# A helical minibinder against an actinomycete glycosyltransferase

The surface covered by the binder was a largely helical patch on a glycosyltransferase family 1 protein from Actinomycetes, where leucine, valine, methionine and aromatic side chains lay among numerous arginines. The binder, a 66-residue miniprotein, faced it with its second and third helices and their neighbouring loops.

Target sequence: MTRRRVLVDLVFYTGTKGGMESYVREVYSRLSADDPELEYVAFASSELAEAGAPWFPGAVVDSGVRGDDRVAWARAELFGVGRAARRLGADLVHCPANFGPLRSRVPVVLTVHDLLAFRHPEYVPGSYSRVLRMMIRAAARRARRILTVSRASRDDIVAHLGVPRERITVTPLAGSTPAGSTPAGSTPAPARRVDQLLAVGNRMPHKGFATLLEALARIEPAERPFLVITGSHGADPLVPAVDRLGLGAHVDLRGWLSGEELERLYAESTALVFPTRFEGFGLPPLEAMARGCPVIVSDIPVMHEVAGEAAVYVDPTDPDAIARAIRSVLDDPLQRERMAREGLARAAGYSWERTAQSTRAAILTALAG

Starting binder sequence: RREEIRRLYEDFRRAFREAFRRGKVEGDYDEEDVDDILDDLDDLLDEFDEEEVDLLFKFLEKILFR

Backbone model:
Amino acid sequence: MTRRRVLVDLVFYTGTKGGMESYVREVYSRLSADDPELEYVAFASSELAEAGAPWFPGAVVDSGVRGDDRVAWARAELFGVGRAARRLGADLVHCPANFGPLRSRVPVVLTVHDLLAFRHPEYVPGSYSRVLRMMIRAAARRARRILTVSRASRDDIVAHLGVPRERITVTPLAGSTPAGSTPAGSTPAPARRVDQLLAVGNRMPHKGFATLLEALARIEPAERPFLVITGSHGADPLVPAVDRLGLGAHVDLRGWLSGEELERLYAESTALVFPTRFEGFGLPPLEAMARGCPVIVSDIPVMHEVAGEAAVYVDPTDPDAIARAIRSVLDDPLQRERMAREGLARAAGYSWERTAQSTRAAILTALAG
Amino acid sequence: RREEIRRLYEDFRRAFREAFRRGKVEGDYDEEDVDDILDDLDDLLDEFDEEEVDLLFKFLEKILFR
């Protein structure tokens, strides 16, 4: 019996797109090239085809489209992916990055990660963003099945895209796992600091780093912790706020870090602070919890879904509340121990293997329908 | 108004077929591909109001035409 062919739409994948690329890589690296029922073929950006994709469990076909070319990318997503599915004899298309063809002669499984443009259109203004929202909504309504990353995101999809709940499967993300137990003879992990906070993310306004800096400024200098903020690209837009608030001695603004550097920060920081106003899933809190790092997170539905009782929750718009939560956690080592223990237990319920198998199951269900 | 949406579609359809005839459409489309794209767009018109259809076709002109 011939395996059914799945075309995986990787035209977006340039090597520079962050979380959606990680999602695809983590899922597909855990699926088998020898699957008895499924054969995978990647329809890849030219960047990915040139770099190679050894993690992908099947053939990689160069689409001839550079993912960095926004016009060519949009044309390929709307009109090219469906044609490629026919040409390559695909039985299904998986579009793993929010966007896909408006019409397909074979079923489409669409992964929707980012509803930021729908929940907060003020952060993504302009006519281009409006057309993008129109196209995402149309593609989602036409997809045989939607995958999404959280129950909070599922509720947003129902509310904003009008997709029936029964067509939506929640396949939670997972964080990178820390190295297992230190083998005998290895160097032990460094002790966790008592005066260092970590914040991770890009500099979009919804991440709330400006409010975090205001909160830090409310703590007296003698009691003010050190704060490392990672994840900027290029000139950091937070520099003026650090200067205006007089925080230069306490704030270290860093760009993109290697996995090893970030691992060290999760292991050594007293707590992660994640004061976002919106997330599809929120990987940094999960990654911190997986490493026993206490987390202070926004009081929003997706953070409760991810962190449960392991977190301290704050109103992300209230610098005084954030400052009080920071001091409360820093001043209470028993609370930090409890948060670390509960965080580890919570994080253990997430794995990329589970996500990958759920994705495979959703593909099989869409093929049967 | 649905009559105006239909007029916008017919204007786009005419422009797209003319661009195709002159070799001004990006991509390696044949005549059947052009027909398929136009059919797909026709099926979408019921999902959008007049302003949205106007934006859509202006966007499509930018991404499809040389």
């Amino acid at each position: 019996m011939t395996r059914r062919r799945v075309l995986v739409d990787l035209v977006f994948y340039t090597g520079t797109k962050g979380g959606m690329e990680s999602y695809v890589r983590e899922v597909y690296s855990r699926l088998s090239a020898d699957d008895p029922e499924l054969e995978y073929v990647a329809f890849a950006s030219s960047e990915l085809a040139e770099a190679g994709a050894p993690w992908f469990p099947g053939a990689v076909v160069d689409s001839g489209v550079r993912g960095d070319d926004r016009v060519a990318w949009a044309r390929a997503e709307l009109f090219g992916v469906g044609r490629a599915a026919r040409r390559l004899g695909a039985d299904l298309v998986h579009c793993p990055a929010n966007f896909g063809p408006l019409r397909s002669r074979v079923p489409v499984v669409l992964t929707v990660h980012d509803l930021l443009a729908f929940r907060h259109p003020e952060y993504v203004p302009g006519s281009y963003s409006r057309v993008l929202r129109m196209m995402i909504r149309a593609a989602a309504r036409r997809a045989r099945r939607i995958l999404t990353v959280s129950r909070a995101s599922r509720d947003d999809i129902v509310a904003h895209l009008g997709v029936p709940r029964e067509r939506i499967t929640v396949t939670p993300l997972a964080g990178s796992t820390p190295a297992g137990s230190t083998p005998a003879g290895s160097t032990p992990a460094p002790a966790r600091r008592v005066d260092q906070l970590l914040a991770v993310g890009n500099r979009m306004p919804h991440k709330g780093f400006a409010t975090l800096l205001e909160a830090l400024a409310r703590i007296e200098p003698a009691e003010r912790p050190f704060l490392v903020i990672t994840g900027s690209h290029g000139a950091d837009p937070l520099v003026p706020a650090v200067d205006r608030l007089g925080l230069g001695a306490h704030v270290d603004l860093r760009g993109w870090l290697s996995g090893e550097e970030l691992e060290r920060l999760y292991a050594e920081s007293t707590a992660l602070v994640f004061p976002t106003r919106f997330e599809g899933f929120g990987l940094p809190p999960l990654e911190a919890m997986a490493r026993g790092c206490p987390v202070i997170v926004s009081d929003i539905p997706v953070m409760h879904e991810v962190a449960g009782e392991a977190a301290v929750y704050v109103d992300p718009t209230d610098p005084d509340a954030i400052a009080r939560a920071i001091r409360s956690v820093l001043d209470d080592p028993l609370q930090r121990e409890r948060m670390a223990r509960e965080g580890l237990a919570r994080a253990a319920g997430y794995s990329w293997e589970r996500t990958a198998q759920s994705t495979r199951a959703a593909i099989l269900t869409a093929l049967a329908g | 108004r649905r009559e105006e949406i239909r007029r916008l579609y017919e204007d786009f359809r005419r422009a797209f077929r003319e661009a195709f005839r002159r070799g001004k459409v990006e991509g390696d489309y044949d005549e059947e591909d052009v027909d398929d794209i136009l059919d797909d767009l026709d099926d979408l018109l019921d999902e959008f109001d007049e302003e949205e259809v106007d934006l859509l076709f202006k966007f499509l002109e930018k991404i499809l035409f040389r």

Every structure described here, and every gain, loss or lack of change in binding, was computed rather than measured. Each step applied a pair of replacements to the current lead, initially the starting binder, and was judged against it.

## The third helix

The first step, Glu51His/Phe59Met, was predicted to impair binding. The binder's Glu51 had formed a salt bridge with target Arg130, which histidine only grazed. Phe59 had rested against target Tyr128 and Val131; methionine kept Val131 and reached Met135 but left Tyr128, while binder Phe48 lost its hold on Met135. Both the missing charge pair and the missing aromatic ring could have contributed.

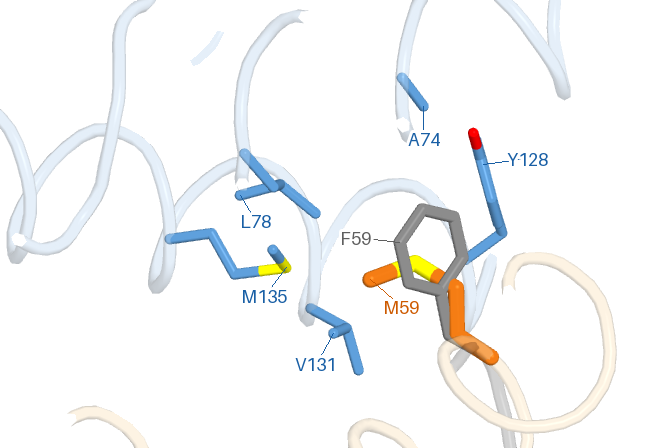
Phe59Met near target Tyr128, Val131 and Met135, with the old side chain in gray, the new one in orange and target residues in blue. In every panel, a dashed line is a polar contact in that particular model; a bond that most other predictions lack is treated as absent in the text.

With Glu26Gln/Phe59Lys, predicted affinity fell sharply. The variant could not be placed reliably on the target, so nothing could be said of its contacts. Glu26 had lain against target Arg75, and Phe59 had occupied a nonpolar site. A lysine there would be costly to bury, although its effect could not be separated from that of the glutamine.

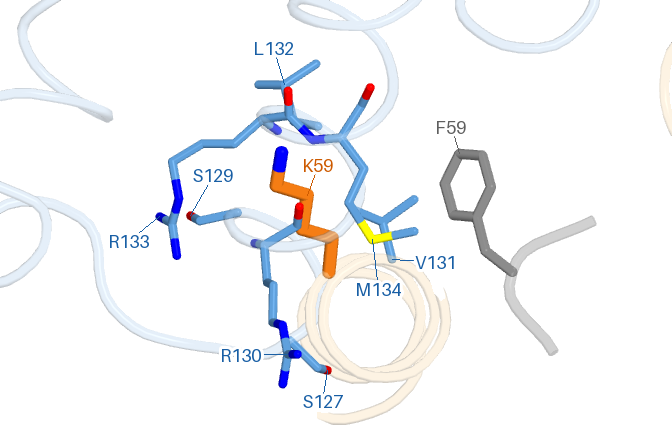
Phe59Lys, with the variant laid onto the earlier design's pose, near target Arg130, Val131 and Met134.

## The loop facing target Arg75 and Arg83

Tyr29Phe/Glu61Lys was predicted to improve binding, and this variant became the current lead. The binder's Tyr29 had leaned on target Arg83, whereas phenylalanine engaged both Arg83 and Phe79. Removing the hydroxyl may have let the ring settle against its aromatic neighbour. Binder position 61 made no persistent target contact as either residue, but an indirect contribution from the charge reversal remained possible.

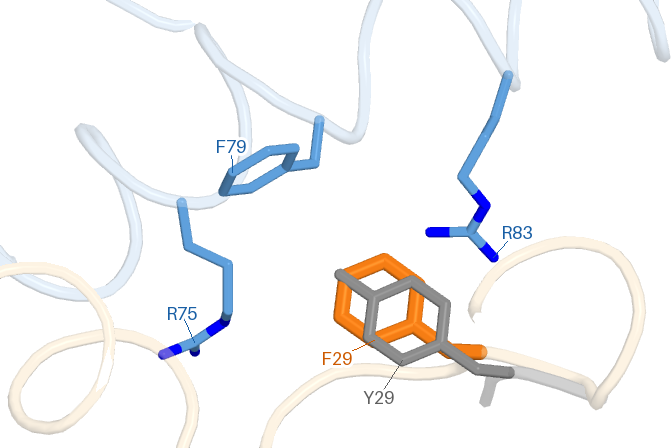
Tyr29Phe beside target Arg75, Phe79 and Arg83.

Glu26Arg/Ile63Thr was expected to give a weaker binder. The new arginine still lay along target Arg75, bringing like charges together. The binder's Ile63 had covered target Val71, Ala74 and Arg75; the smaller, more polar threonine retained only the Val71 packing and the backbone hydrogen bond to Arg75. Repulsion and reduced nonpolar coverage were both plausible causes.

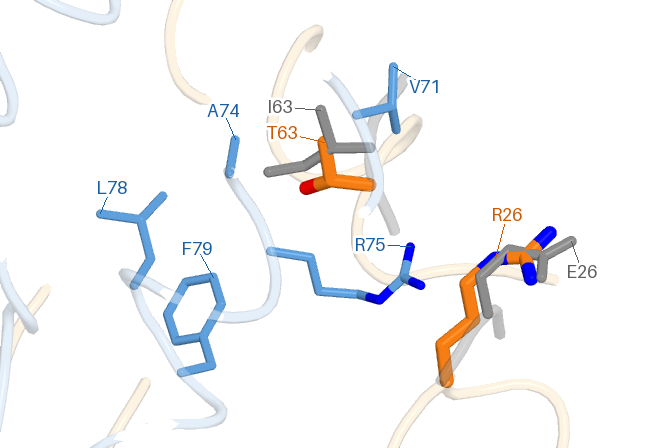
Ile63Thr and Glu26Arg with target Val71, Ala74 and Arg75.

Predicted affinity was essentially unchanged by Glu26Gly/Asp28Thr, and the current lead was retained. Glycine scarcely reached target Arg75, threonine lost the backbone hydrogen bond between binder position 28 and target Arg83, and binder Ile63 no longer nestled against Arg75. That these losses were tolerated suggested that neither acidic loop side chain was indispensable.

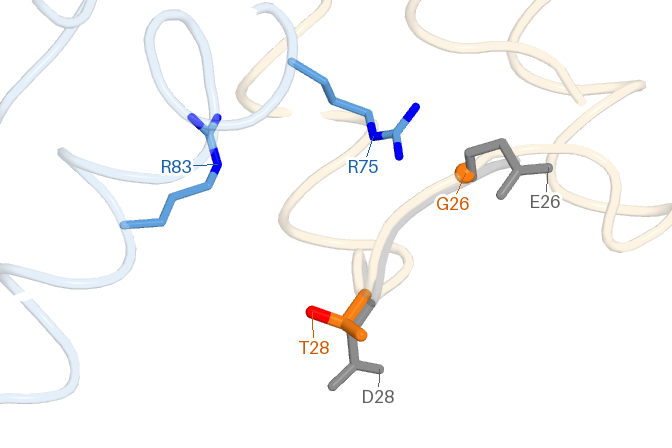
Asp28Thr and Glu26Gly near target Arg75 and Arg83.

## The second helix and its surroundings

Asp43Glu/Lys62Tyr made no appreciable difference to predicted binding and was not kept. At binder position 43, either acid remained at the fringe of target Arg142, so the extra methylene secured no salt bridge. Lys62 had touched target Tyr128, while tyrosine met Val71 instead, apparently trading one peripheral contact for another.

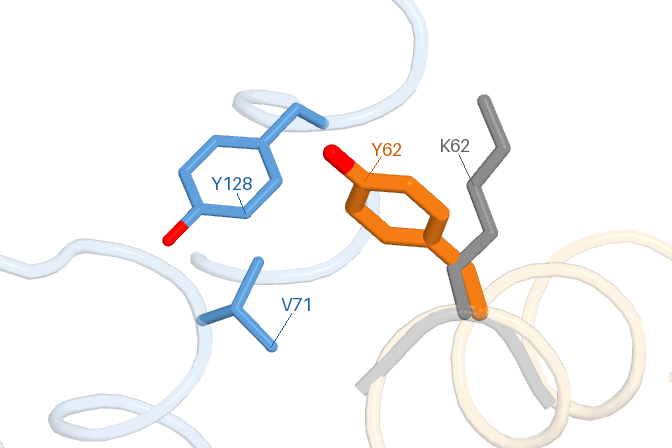
Lys62Tyr with target Val71 and Tyr128.

The next step, Glu26Gln/Leu44Asn, was expected to reduce affinity greatly. The binder's Leu44 had sat against target Leu102 and Arg142, but asparagine left the former and merely brushed the latter. Binder Phe48 and Leu56 both lost target Met135, although Glu47 gained a contact with target Arg141. A short polar amide had probably loosened this hydrophobic cluster. Gln26 preserved the contact with target Arg75, yet it had also been present in the earlier steep decline and could not be exonerated.

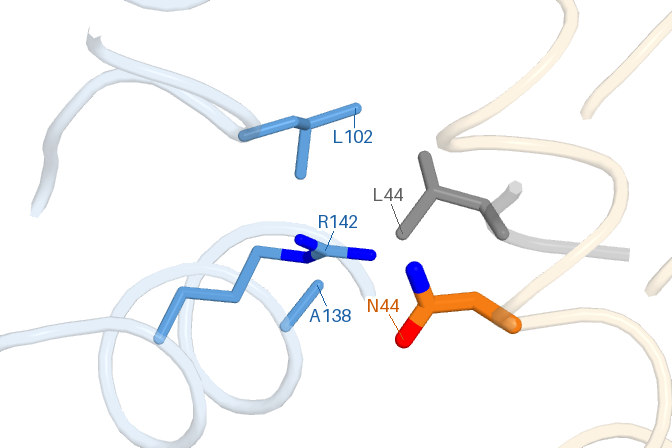
Leu44Asn near target Leu102, Ala138 and Arg142.

Asp43Gln/Phe48Tyr was about level with the current lead by the score and was set aside. Glutamine, like aspartate, made only glancing contact with target Arg142. The binder's Phe48 had touched target Met134 and Met135; tyrosine gave up Met135, stayed against Met134 and formed a hydrogen bond to its backbone. The polar gain may have offset the lost packing.

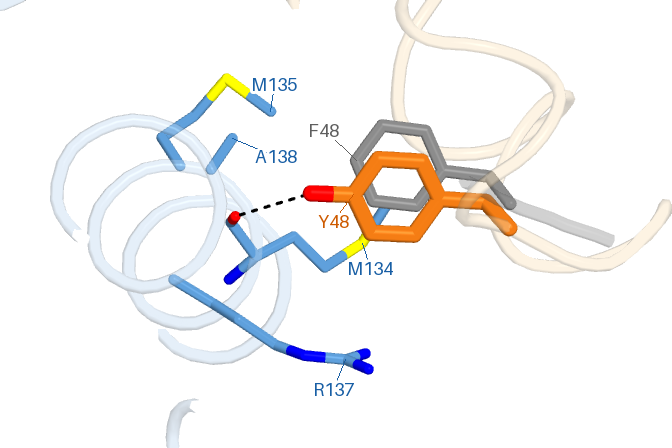
Phe48Tyr beside target Met134, Met135 and Ala138.

Predicted affinity fell with Asp28Lys/Phe29His. Lysine lost the backbone hydrogen bond to target Arg83 and brought positive charge near an arginine-rich surface. Histidine, smaller and more polar than phenylalanine, withdrew from target Phe79 and hardly met Arg83. Because the same hydrogen bond had been lost with Thr28 at no evident cost, the ring or the added charge seemed the likelier cause.

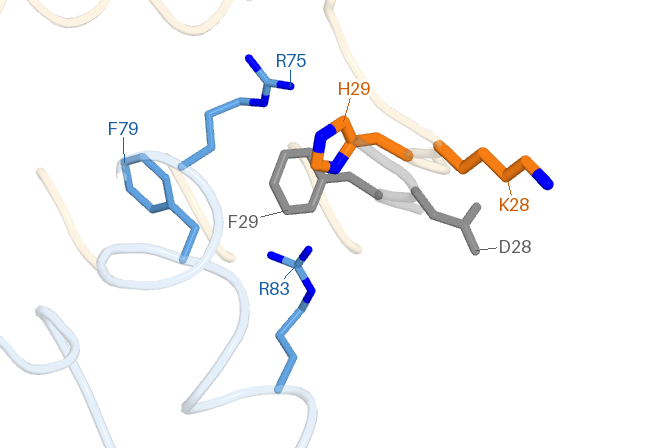
Phe29His and Asp28Lys near target Arg75, Phe79 and Arg83.

Asp28Gly/Phe48Tyr was expected to enhance affinity, and it replaced the current lead. Tyr48 again exchanged its contact with target Met135 for a hydrogen bond to the backbone of Met134. Gly28 only skimmed target Arg83 in this model, where aspartate had made a backbone hydrogen bond. Since tyrosine had brought no net gain alongside Gln43, glycine may have helped by allowing a more relaxed loop conformation, but neither replacement was tested alone.

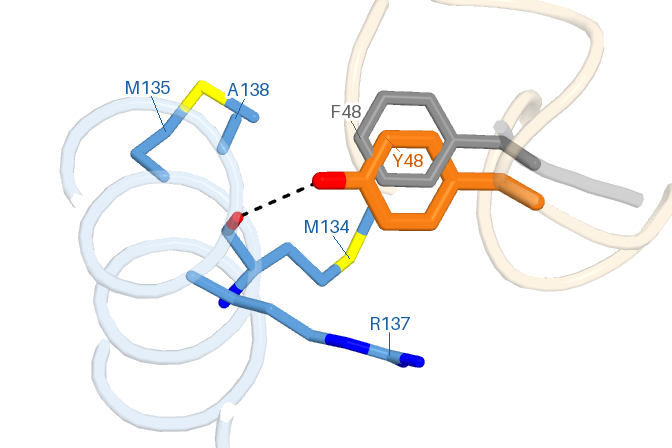
Phe48Tyr with target Met134, Met135, Arg137 and Ala138.

## The helical framework and the interface rim

Ala15Leu/Asp42Tyr left predicted binding much as it was and was not adopted. These binder positions, in the first and second helices, had no lasting contact with the target before or after replacement. The added hydrophobic bulk therefore found no partner across the interface.

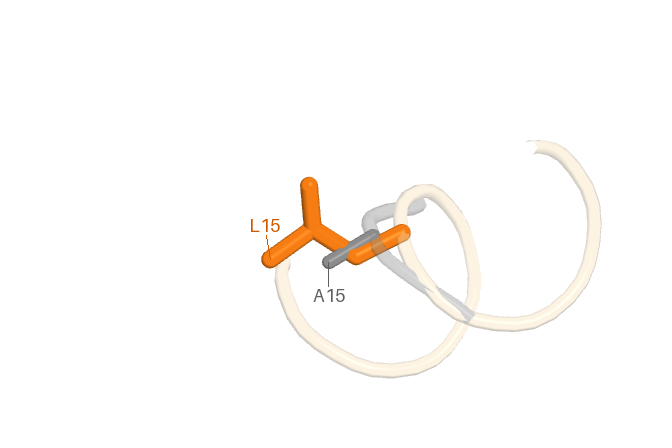
Ala15Leu, with no target residue close enough to be drawn.

The variant carrying Glu26Tyr/Asp33Gln was inferior by the score. The binder's Asp33 had both lain against target Arg83 and formed a salt bridge with it, whereas neutral glutamine made only marginal contact. Tyr26 still met target Arg75, but binder Phe29, which touched that arginine in the current lead, no longer did. The broken charge pair offered a ready explanation, and crowding by tyrosine may have added to it.

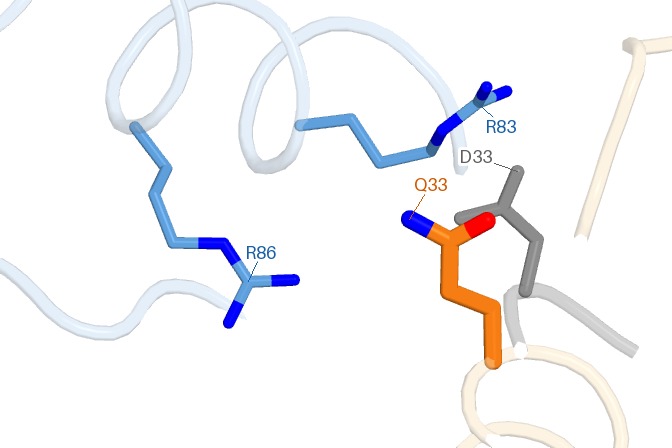
Asp33Gln near target Arg83 and Arg86.

Predicted affinity rose with Glu10Asp/Leu41Val, and both replacements were carried forward. Each shortened a binder side chain that had no steady contact with the target, and neither new residue acquired one. Elsewhere, binder Phe59 gained a contact with target Leu78. A small adjustment of the helical bundle might have seated the ring better, although contacts at the replaced positions did not explain the result.

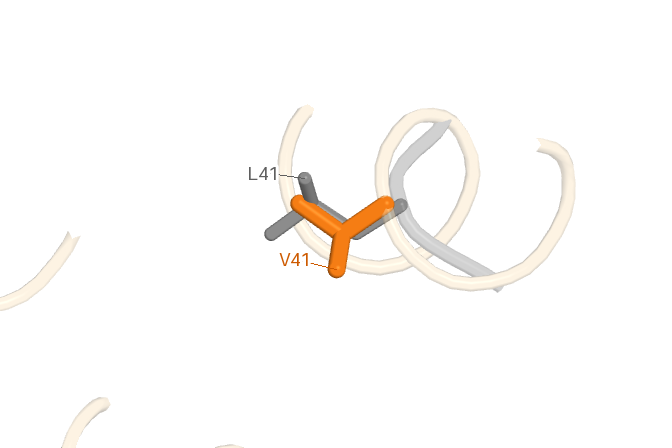
Leu41Val, with no target residue near enough to be shown.

Asp39Glu/Ile63Met was predicted to impair binding. Glutamate turned a faint contact with target Arg103 into a salt bridge, and methionine kept the interactions of Ile63 while extending to target Leu78 and Phe79. Binder Phe59, however, lost Leu78. The longer, more flexible methionine may have competed with the ring for space; in any case, a richer set of local contacts did not translate into higher predicted affinity.

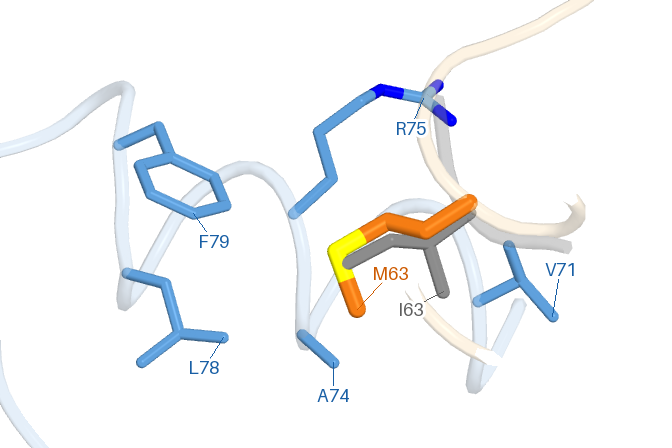
Ile63Met among target Val71, Ala74, Arg75, Leu78 and Phe79.

Gly27Trp/Asp40Gln was expected to yield a weaker binder. Where glycine had just brushed target Arg75 and Arg83, tryptophan spread over target Phe43, Val65, Arg75, Ala76 and Gly80. Gln40 touched target Phe79 and Arg103 but lacked the salt bridge that Asp40 had made with the latter. Binder Asp43 took up a salt bridge to Arg103, and binder Lys62 reached target Val71, while binder Phe29 and Asp36 lost target Phe79 and Arg103, respectively. The large indole may have displaced the loop, and the substitute charge pair may have been less favourable.

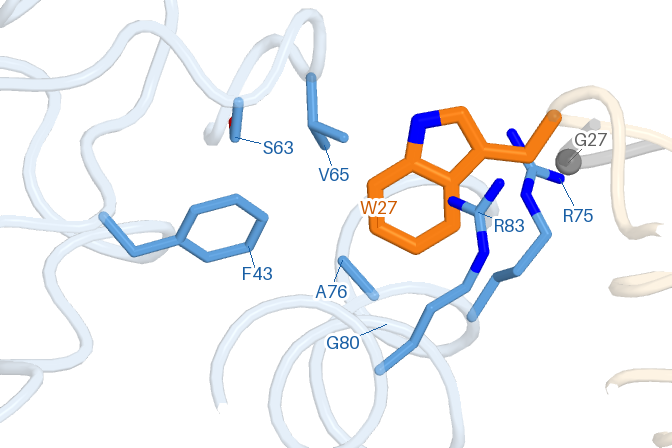
Gly27Trp against target Phe43, Val65, Arg75, Ala76 and Gly80.

## The assembled interface

The best design overall carried Glu10Asp/Asp28Gly/Tyr29Phe/Leu41Val/Phe48Tyr/Glu61Lys. It was predicted to bind far more strongly than the starting binder, and its interface was modelled with confidence. In this model, Gly28 did form a backbone hydrogen bond to target Arg83.

Final binder sequence: RREEIRRLYDDFRRAFREAFRRGKVEGGFDEEDVDDILDDVDDLLDEYDEEEVDLLFKFLKKILFR

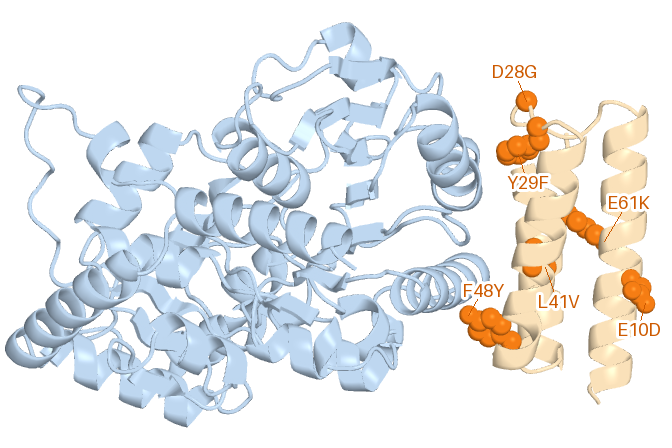
The whole final complex, with the target in pale blue, the binder in pale orange and side chains that differ from the start as orange spheres.

Taken together, the predictions favoured a nonpolar centre bordered by acidic residues, though paired replacements left individual contributions uncertain. On the binder, the centre called for phenylalanine at position 29 against target Arg75, Phe79 and Arg83, leucine at 44 against target Leu102 and Met135, phenylalanine at 59 against target Leu78, Tyr128 and Val131, and isoleucine at 63 against target Val71, Ala74 and Arg75. Binder Ile37, Leu56, Leu60 and Leu64 completed this surface but were never varied. Position 48 accepted either phenylalanine or tyrosine beside target Met134, and glycine suited position 28.

At the border, the favoured design paired binder Asp33 with target Arg83 and Arg86, Asp40 with Arg103, Glu47 with Arg142, and Glu51 with Arg130. The predictions argued against neutralising the acids at 33, 40 and 51, placing polar side chains in the centre, or adding positive charge to the loop facing the target's arginines. Nor did they reward larger or longer side chains at 27 and 63, even when these reached more of the target.